Client: A leucine sits amid a helical face of my target, with an aspartate to either side. The target is a bacterial aspartate aminotransferase family protein, and the binder is a nanobody.

Target sequence: MELSRRFRALKLWLSLQYHGRRAFRAAIRRDLDHAVALALAVDVHPDLELLAPVTLSAVCFRHRAKDNAAILKRMAARGRVYLSNATIGGQFALRACFVNHRTADDDVEAIVPEVIAAAEDLNV

Starting nanobody: QVQLVESGGGLVQAGGSLRLSCAVSGRIFDVIIIGWFRQAPGKEREFVAGIHWRIDITYVADSAKGRFTISRDNAKNSVYLQMDSLKPEDTALYYCAALDEDSDLDSNVRADFNYWGQGTQVTVSS

Predicted starting complex, target first:
């Protein structure tokens, strides 16, 4: 279970008030940059769709035509990119989380190609 | 506030090339993505290509893949769209647009670009 929204917001606020705002903003900006990069890549791909507004910590999306749980399992077997899952409005969603500033740019760039490759590996 | 000024449009024969430029000024530190959109007469505006302002990630719409290349020059705060193998169906008004840190990032990201240039006309004759 994710920590409460109140605890996370309070931690962010205190860090901005008492510690190096420039360094902390740069770290948050990197997560935002990655989330937005993935979100646009999903939005412009005809086979994918975003399922929720983009947040700093997560991008939730799906393949329009394939079994997304099977895609997720296949991606884990392929081993290049690891996503989690969520339920959005009763739908199984693929979820990318950007929370510790350790994601490389090329890992983000690989997400959509790996989803599509996993989907193509399925016979449905 | 972000200002965008396009240039480089014109008339070209099919199979030819053009290079569009987008000069970005103002609060450029807030920019996340610069995109190129186009609108042909009687059609809806469509996304053509995009480039992330800080990281090396680009996007090219299927209609333009293999023909259009997007790049940026950080020293000049400029973004370029190289258009090769142009076709009559590429005829449109081309806009440069910015997605910035203040954008509402809903589930239709292409609709969240907040800043727009005035556009530059590209006309491809057969």
């Amino acid at each position: 279970m994710e920590l409460s929204r109140r605890f996370r917001a309070l931690k962010l606020w205190l860090s901005l008030q008492y510690h190096g705002r420039r360094a902390f903003r740069a770290a948050i900006r990197r997560d935002l940059d990655h989330a937005v990069a993935l979100a646009l890549a999903v939005d412009v791909h005809p086979d994918l769709e975003l399922l929720a507004p983009v947040t700093l910590s997560a991008v939730c999306f799906r393949h329009r035509a394939k079994d997304n749980a099977a895609i997720l399992k296949r991606m884990a077997a392929r081993g290049r990119v690891y996503l989690s899952n969520a339920t959005i409005g009763g739908q199984f969603a693929l979820r990318a989380c950007f929370v510790n500033h350790r994601t490389a740019d090329d890992d983000v760039e690989a997400i959509v190609p790996e989803v599509i490759a996993a989907a193509e590996d399925l016979n449905v | 506030q972000v200002q965008l000024v396009e240039s480089g449009g014109g008339l070209v024969q099919a199979g030819g090339s053009l290079r569009l430029s987008c000069a970005v000024s103002g609060r450029i530190f807030d920019v996340i993505i610069i995109g190129w959109f186009r609108q042909a007469p009687g059609k809806e505006r469509e996304f053509v290509a995009g480039i992330h302002w800080r990281i090396d990630i680009t996007y090219v719409a299927d209609s333009a893949k293999g023909r259009f290349t997007i790049s940026r020059d950080n020293a000049k705060n400029s973004v370029y769209l190289q258009m090769d193998s142009l076709k009559p169906e590429d005829t449109a008004l081309y806009y440069c647009a910015a997605l910035d840190e203040d954008s509402d990032l809903d589930s239709n990201v292409r609709a969240d670009f907040n800043y727009w240039g005035q556009g530059t006309q590209v006309t491809v004759s057969s």

Consultant: Every structure and binding change here is computed, not measured. Numbering runs sequentially along each chain, without an antibody scheme, and residues are the nanobody's unless I assign them to the target.

Client: Is I55Y/S107Y a gain or a loss for binding?

Consultant: A large predicted loss. In CDR2, Y55 keeps isoleucine's contact with target D105 and adds target R30 and D33. In CDR3, Y107 extends from target L50 to A52 and P53. These extra contacts don't explain the loss.

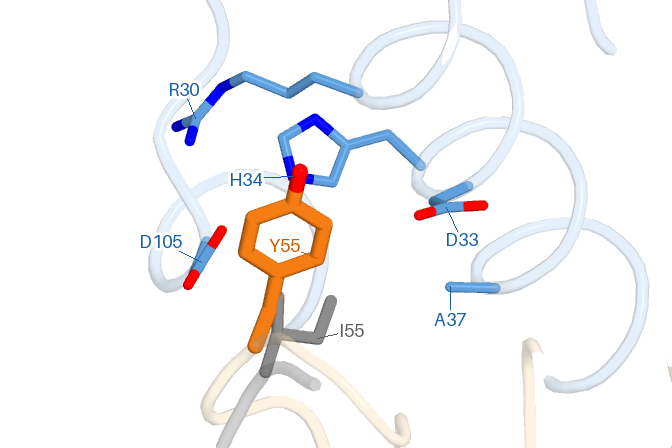
I55Y beside target R30, D33 and D105, with the old side chain gray, the new one orange and target residues blue. Each close-up shows one of several predicted models, with close polar atoms joined by dashes; the text goes by what most predictions agree on, which may be fewer bonds.

Client: In the model, does R54L/S107A tighten or loosen the complex?

Consultant: It loosens it greatly, leaving no reliable pose. R54 in CDR2 forms a salt bridge with target D33, despite the like charge of nearby target R29. Leucine cannot make that bridge, a plausible cause, though two replacements arrive together.

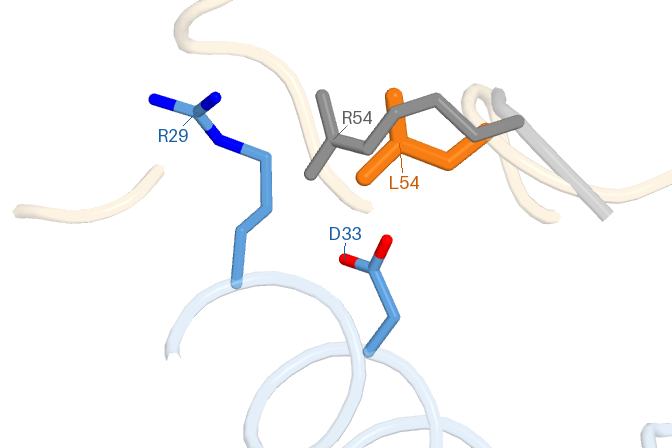
R54L laid onto the earlier pose, near target R29 and D33.

Client: Does I57R/S103A make the association less stable?

Consultant: Yes, it is predicted to be less stable. I57 in CDR2 rests against target V108 and E109, while arginine keeps only the glutamate, perhaps sacrificing nonpolar packing. In CDR3, A103 grazes target S4, where serine has no steady partner.

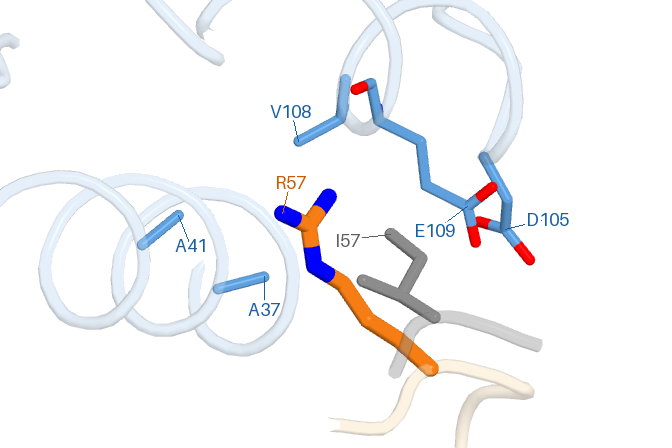
I57R near target V108 and E109.

Client: Is S107T a gain or a loss?

Consultant: Seemingly a wash in the prediction. Threonine keeps serine's contact with target L50 and also reaches target A52, without evident benefit. The starting design remains the current lead.

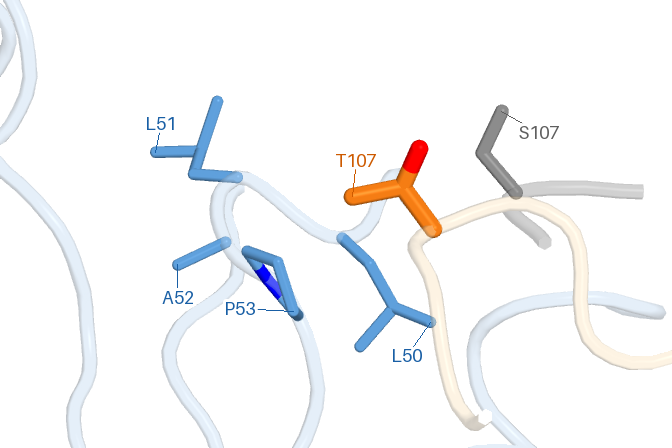
S107T near target L50 and A52.

Client: Does Y59Q tighten or loosen the modelled complex?

Consultant: It loosens it sharply, and the pose becomes uncertain. Y59 in CDR2 hydrogen-bonds to the backbone of target A37 and lies against target A37, L40 and A41. Glutamine probably cannot cover that nonpolar patch as a ring does.

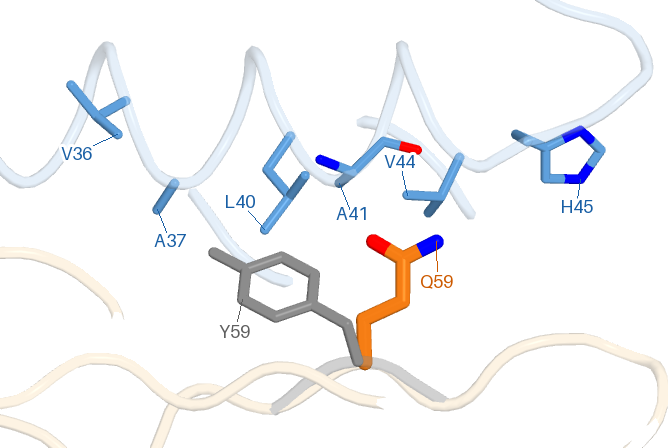
Y59Q laid onto the earlier pose, near target A37, L40 and A41.

Client: Does F29L destabilize the association?

Consultant: No, computed stability is about the same. F29 in CDR1 leans on target R29, which leucine only brushes, suggesting that the ring contributes little.

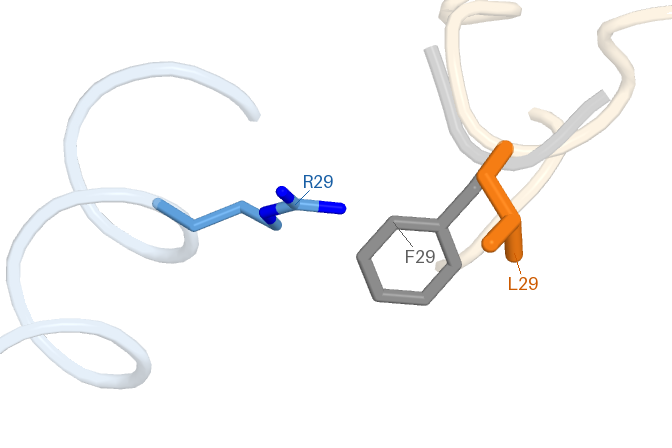
F29L beside target R29.

Client: In your view, is S107G a gain or a loss?

Consultant: Neither, by prediction. Glycine gives up most of serine's contact with target L50, so that contact appears dispensable.

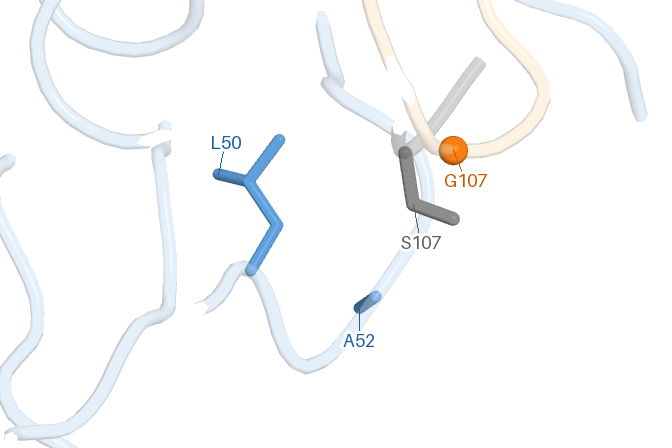
S107G near target L50 and A52.

Client: Does F113K tighten or loosen the complex?

Consultant: The modelled complex is far looser, with no dependable pose. F113 in CDR3 sits against target L40, the leucine you mention. Lysine presumably brings an uncompensated charge to a hydrophobic contact.

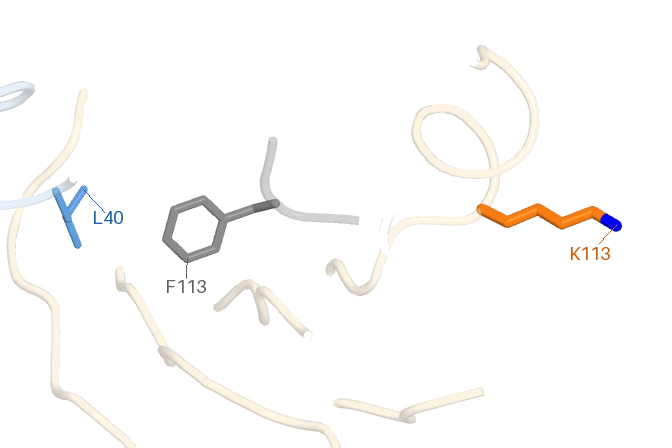
F113K laid onto the earlier pose, beside target L40.

Client: Does N108D/R110Y make the association less stable?

Consultant: Yes, much less in the prediction, which yields no trustworthy pose. R110 in CDR3 holds target D43 through a salt bridge and backbone hydrogen bonds, and touches target V44. Tyrosine removes the positive charge, while D108 puts a negative one where asparagine skims that same aspartate. Either could hurt.

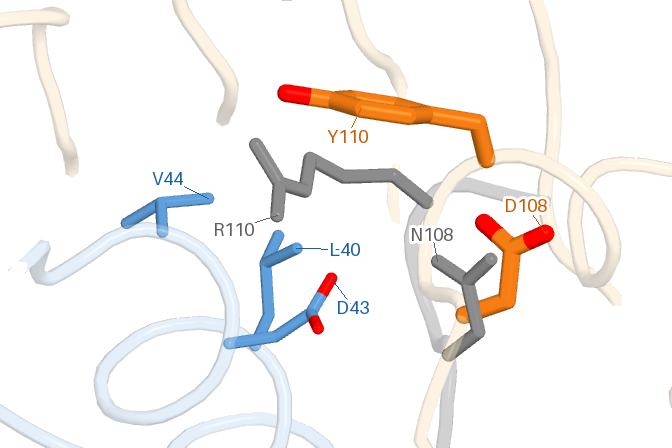
N108D/R110Y laid onto the earlier pose, near target L40, D43 and V44.

Client: Is H52Y/V109W a gain or a loss?

Consultant: A large computed loss. In CDR2, Y52 trades histidine's hydrogen bond to the target D33 backbone for contact with target A37. V109 in CDR3 nestles among target A39, L40 and D43, its backbone hydrogen-bonding to the last, whereas tryptophan keeps only target L40. The pose shifts, and framework F47 leaves target L40 and V44. Excess bulk is a likely cause, though neither replacement is isolated.

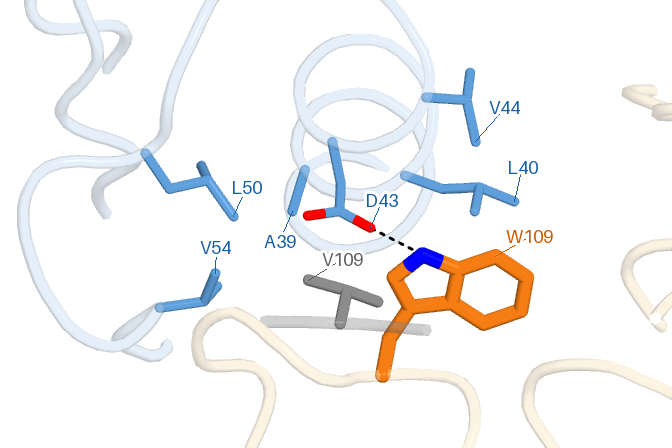
V109W near target A39, L40 and D43.

Client: Does D106T tighten or loosen the modelled complex?

Consultant: It tightens it, and this design becomes the current lead. Both residues at this CDR3 position merely skim target L50, P53 and V54, so direct contacts don't explain the gain. Elsewhere, the D56 backbone gains a hydrogen bond to target D105, while L105 loses one to target V54.

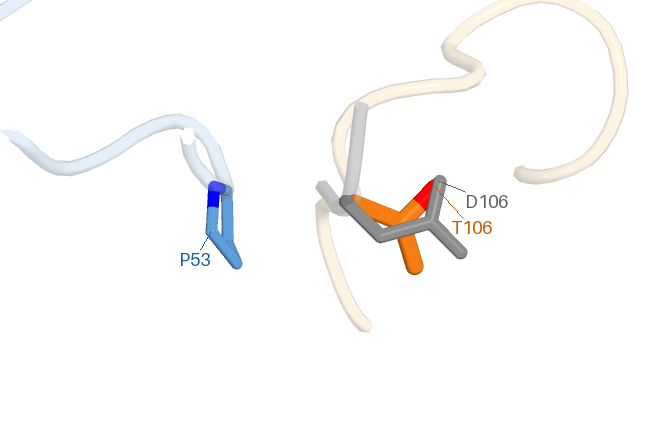
D106T near target P53.

Client: Does adding I28T make the association less stable?

Consultant: No, predicted stability is about the same. Neither residue at this CDR1 position contacts the target steadily, and the replacement is not kept.

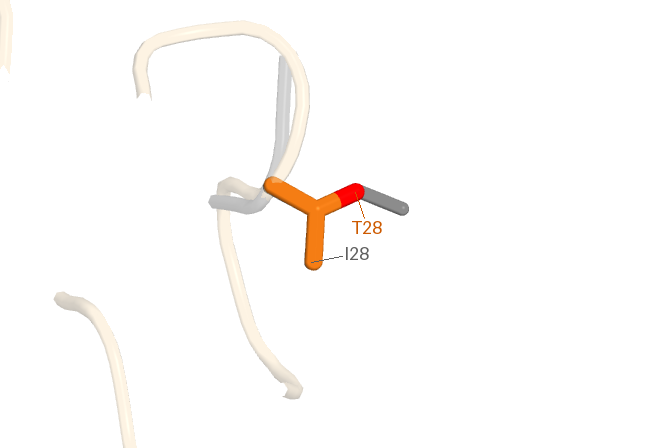
I28T, with no target residue close enough to draw.

Client: Is I55L a gain or a loss?

Consultant: A wash in the model, so I55 stays. Both isomers lie against target D33 and D105, and their different branching seems to matter little.

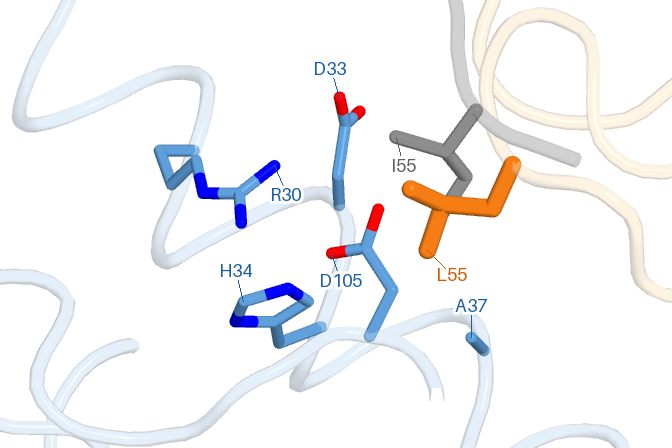
I55L near target D33 and D105.

Client: Does H52W/D100T tighten or loosen the complex?

Consultant: It tightens the modelled complex, and both replacements join the current lead. Where H52 touches only target A37, tryptophan spans target D33, A37 and L40 and hydrogen-bonds to the target D33 backbone. Its broad ring may suit this helix face. Position 100 in CDR3 has no steady contact before or after, but could influence the loop, so the credit stays unassigned.

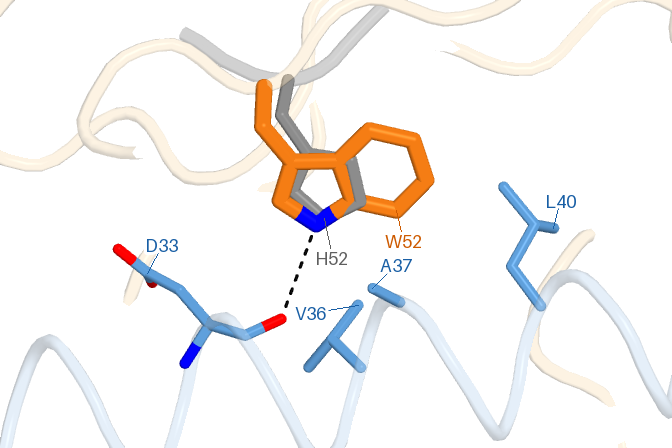
H52W near target D33, A37 and L40.

Client: Does W52H/R110I destabilize the association?

Consultant: Yes, severely in the prediction, with no credible pose. The design gives up tryptophan's broad contact and arginine's salt bridge to target D43, which isoleucine cannot supply.

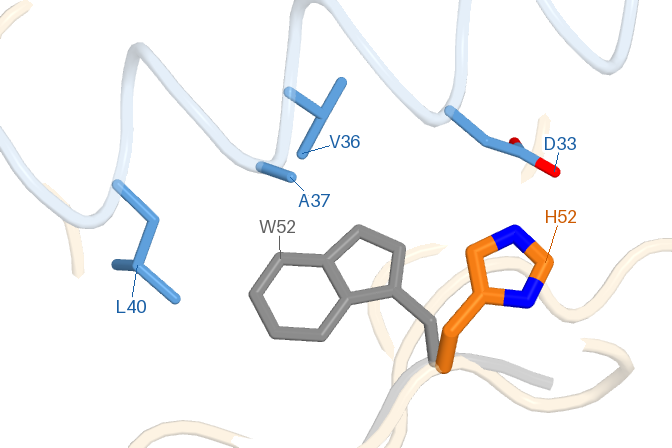
W52H laid onto the earlier pose, near target D33, A37 and L40.

Client: Is I33V/W52H a gain or a loss?

Consultant: Seemingly neither in the model, so the current lead stands. In CDR1, position 33 switches from target V36 to L40. H52 touches target V36 and A37, losing tryptophan's hydrogen bond. Tryptophan thus looks dispensable, at least alongside valine, which points toward R110I in the previous design.

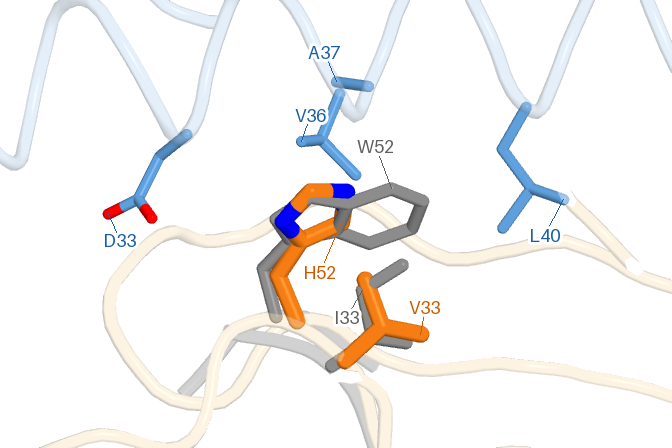
I33V/W52H near target D33, V36, A37 and L40.

Client: Does R110F tighten or loosen the modelled complex?

Consultant: It loosens it. Phenylalanine lies against target L40 and V44 but loses the salt bridge and hydrogen bonds with target D43. Here the replacement stands alone, and nonpolar contact apparently cannot repay those polar bonds.

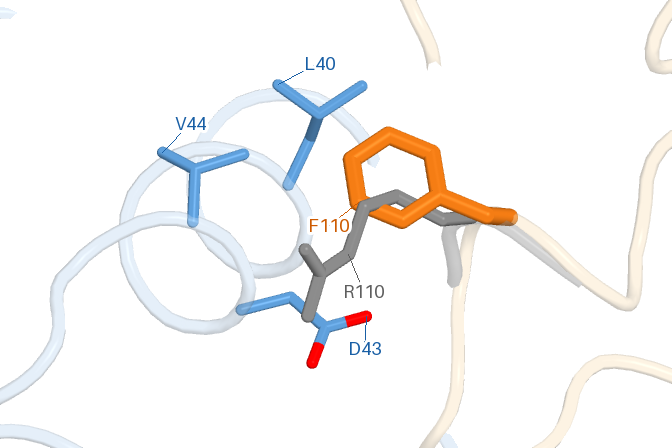
R110F near target L40, D43 and V44.

Client: Does I33V/I57R make the association less stable?

Consultant: No, computed stability is about the same. The shorter V33 retains little contact with target V36. R57 loses isoleucine's contacts with target D105 and V108 but forms a salt bridge with target E109. That bridge, absent in the earlier I57R design, may compensate.

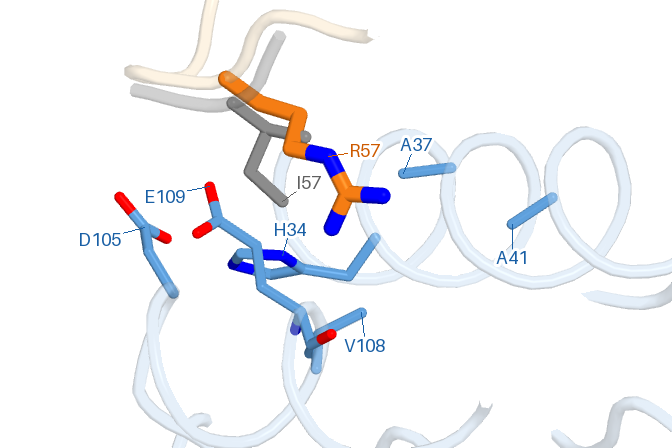
I57R near target A37, D105, V108 and E109.

Client: Which design is best overall?

Consultant: H52W/D100T/D106T, which has a confident modelled interface and is predicted to bind better than the start.

Its sequence: QVQLVESGGGLVQAGGSLRLSCAVSGRIFDVIIIGWFRQAPGKEREFVAGIWWRIDITYVADSAKGRFTISRDNAKNSVYLQMDSLKPEDTALYYCAALTEDSDLTSNVRADFNYWGQGTQVTVSS

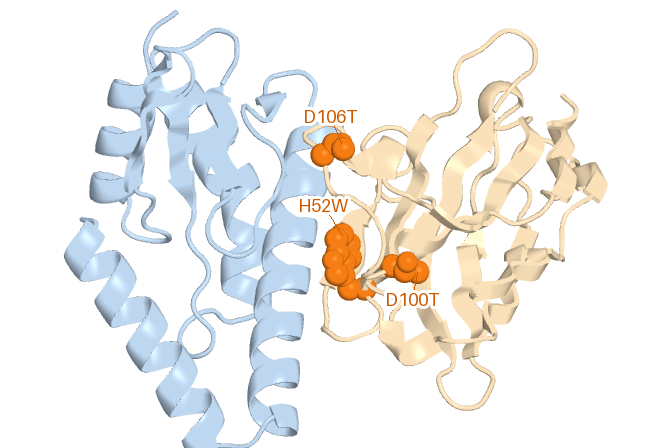
The whole final complex, target pale blue and binder pale orange, with side chains that differ from the start as orange spheres.

Client: What does this target want from a binder?

Consultant: The predictions favor nonpolar cover over target V36, A37, L40, A41 and V44, flanked by complementary charges. The cover comes from I32, I33, F47, W52, Y59 and a compact V109, with F113 also worth keeping. Among the charges, R110 facing target D43 has the clearest support. R54 pairs with target D33, while D30 and E101 pair with target R29, though only contacts support those two acids.

They also favor threonine at 106, and W52 together with T100. Positions 28, 29, 55 and 107 tolerate modest replacements. Avoid glutamine at 59, lysine at 113 and uncharged residues at 110, and be wary of losing R54 or adding bulky aromatic pairs at 55 and 107 or at 52 and 109.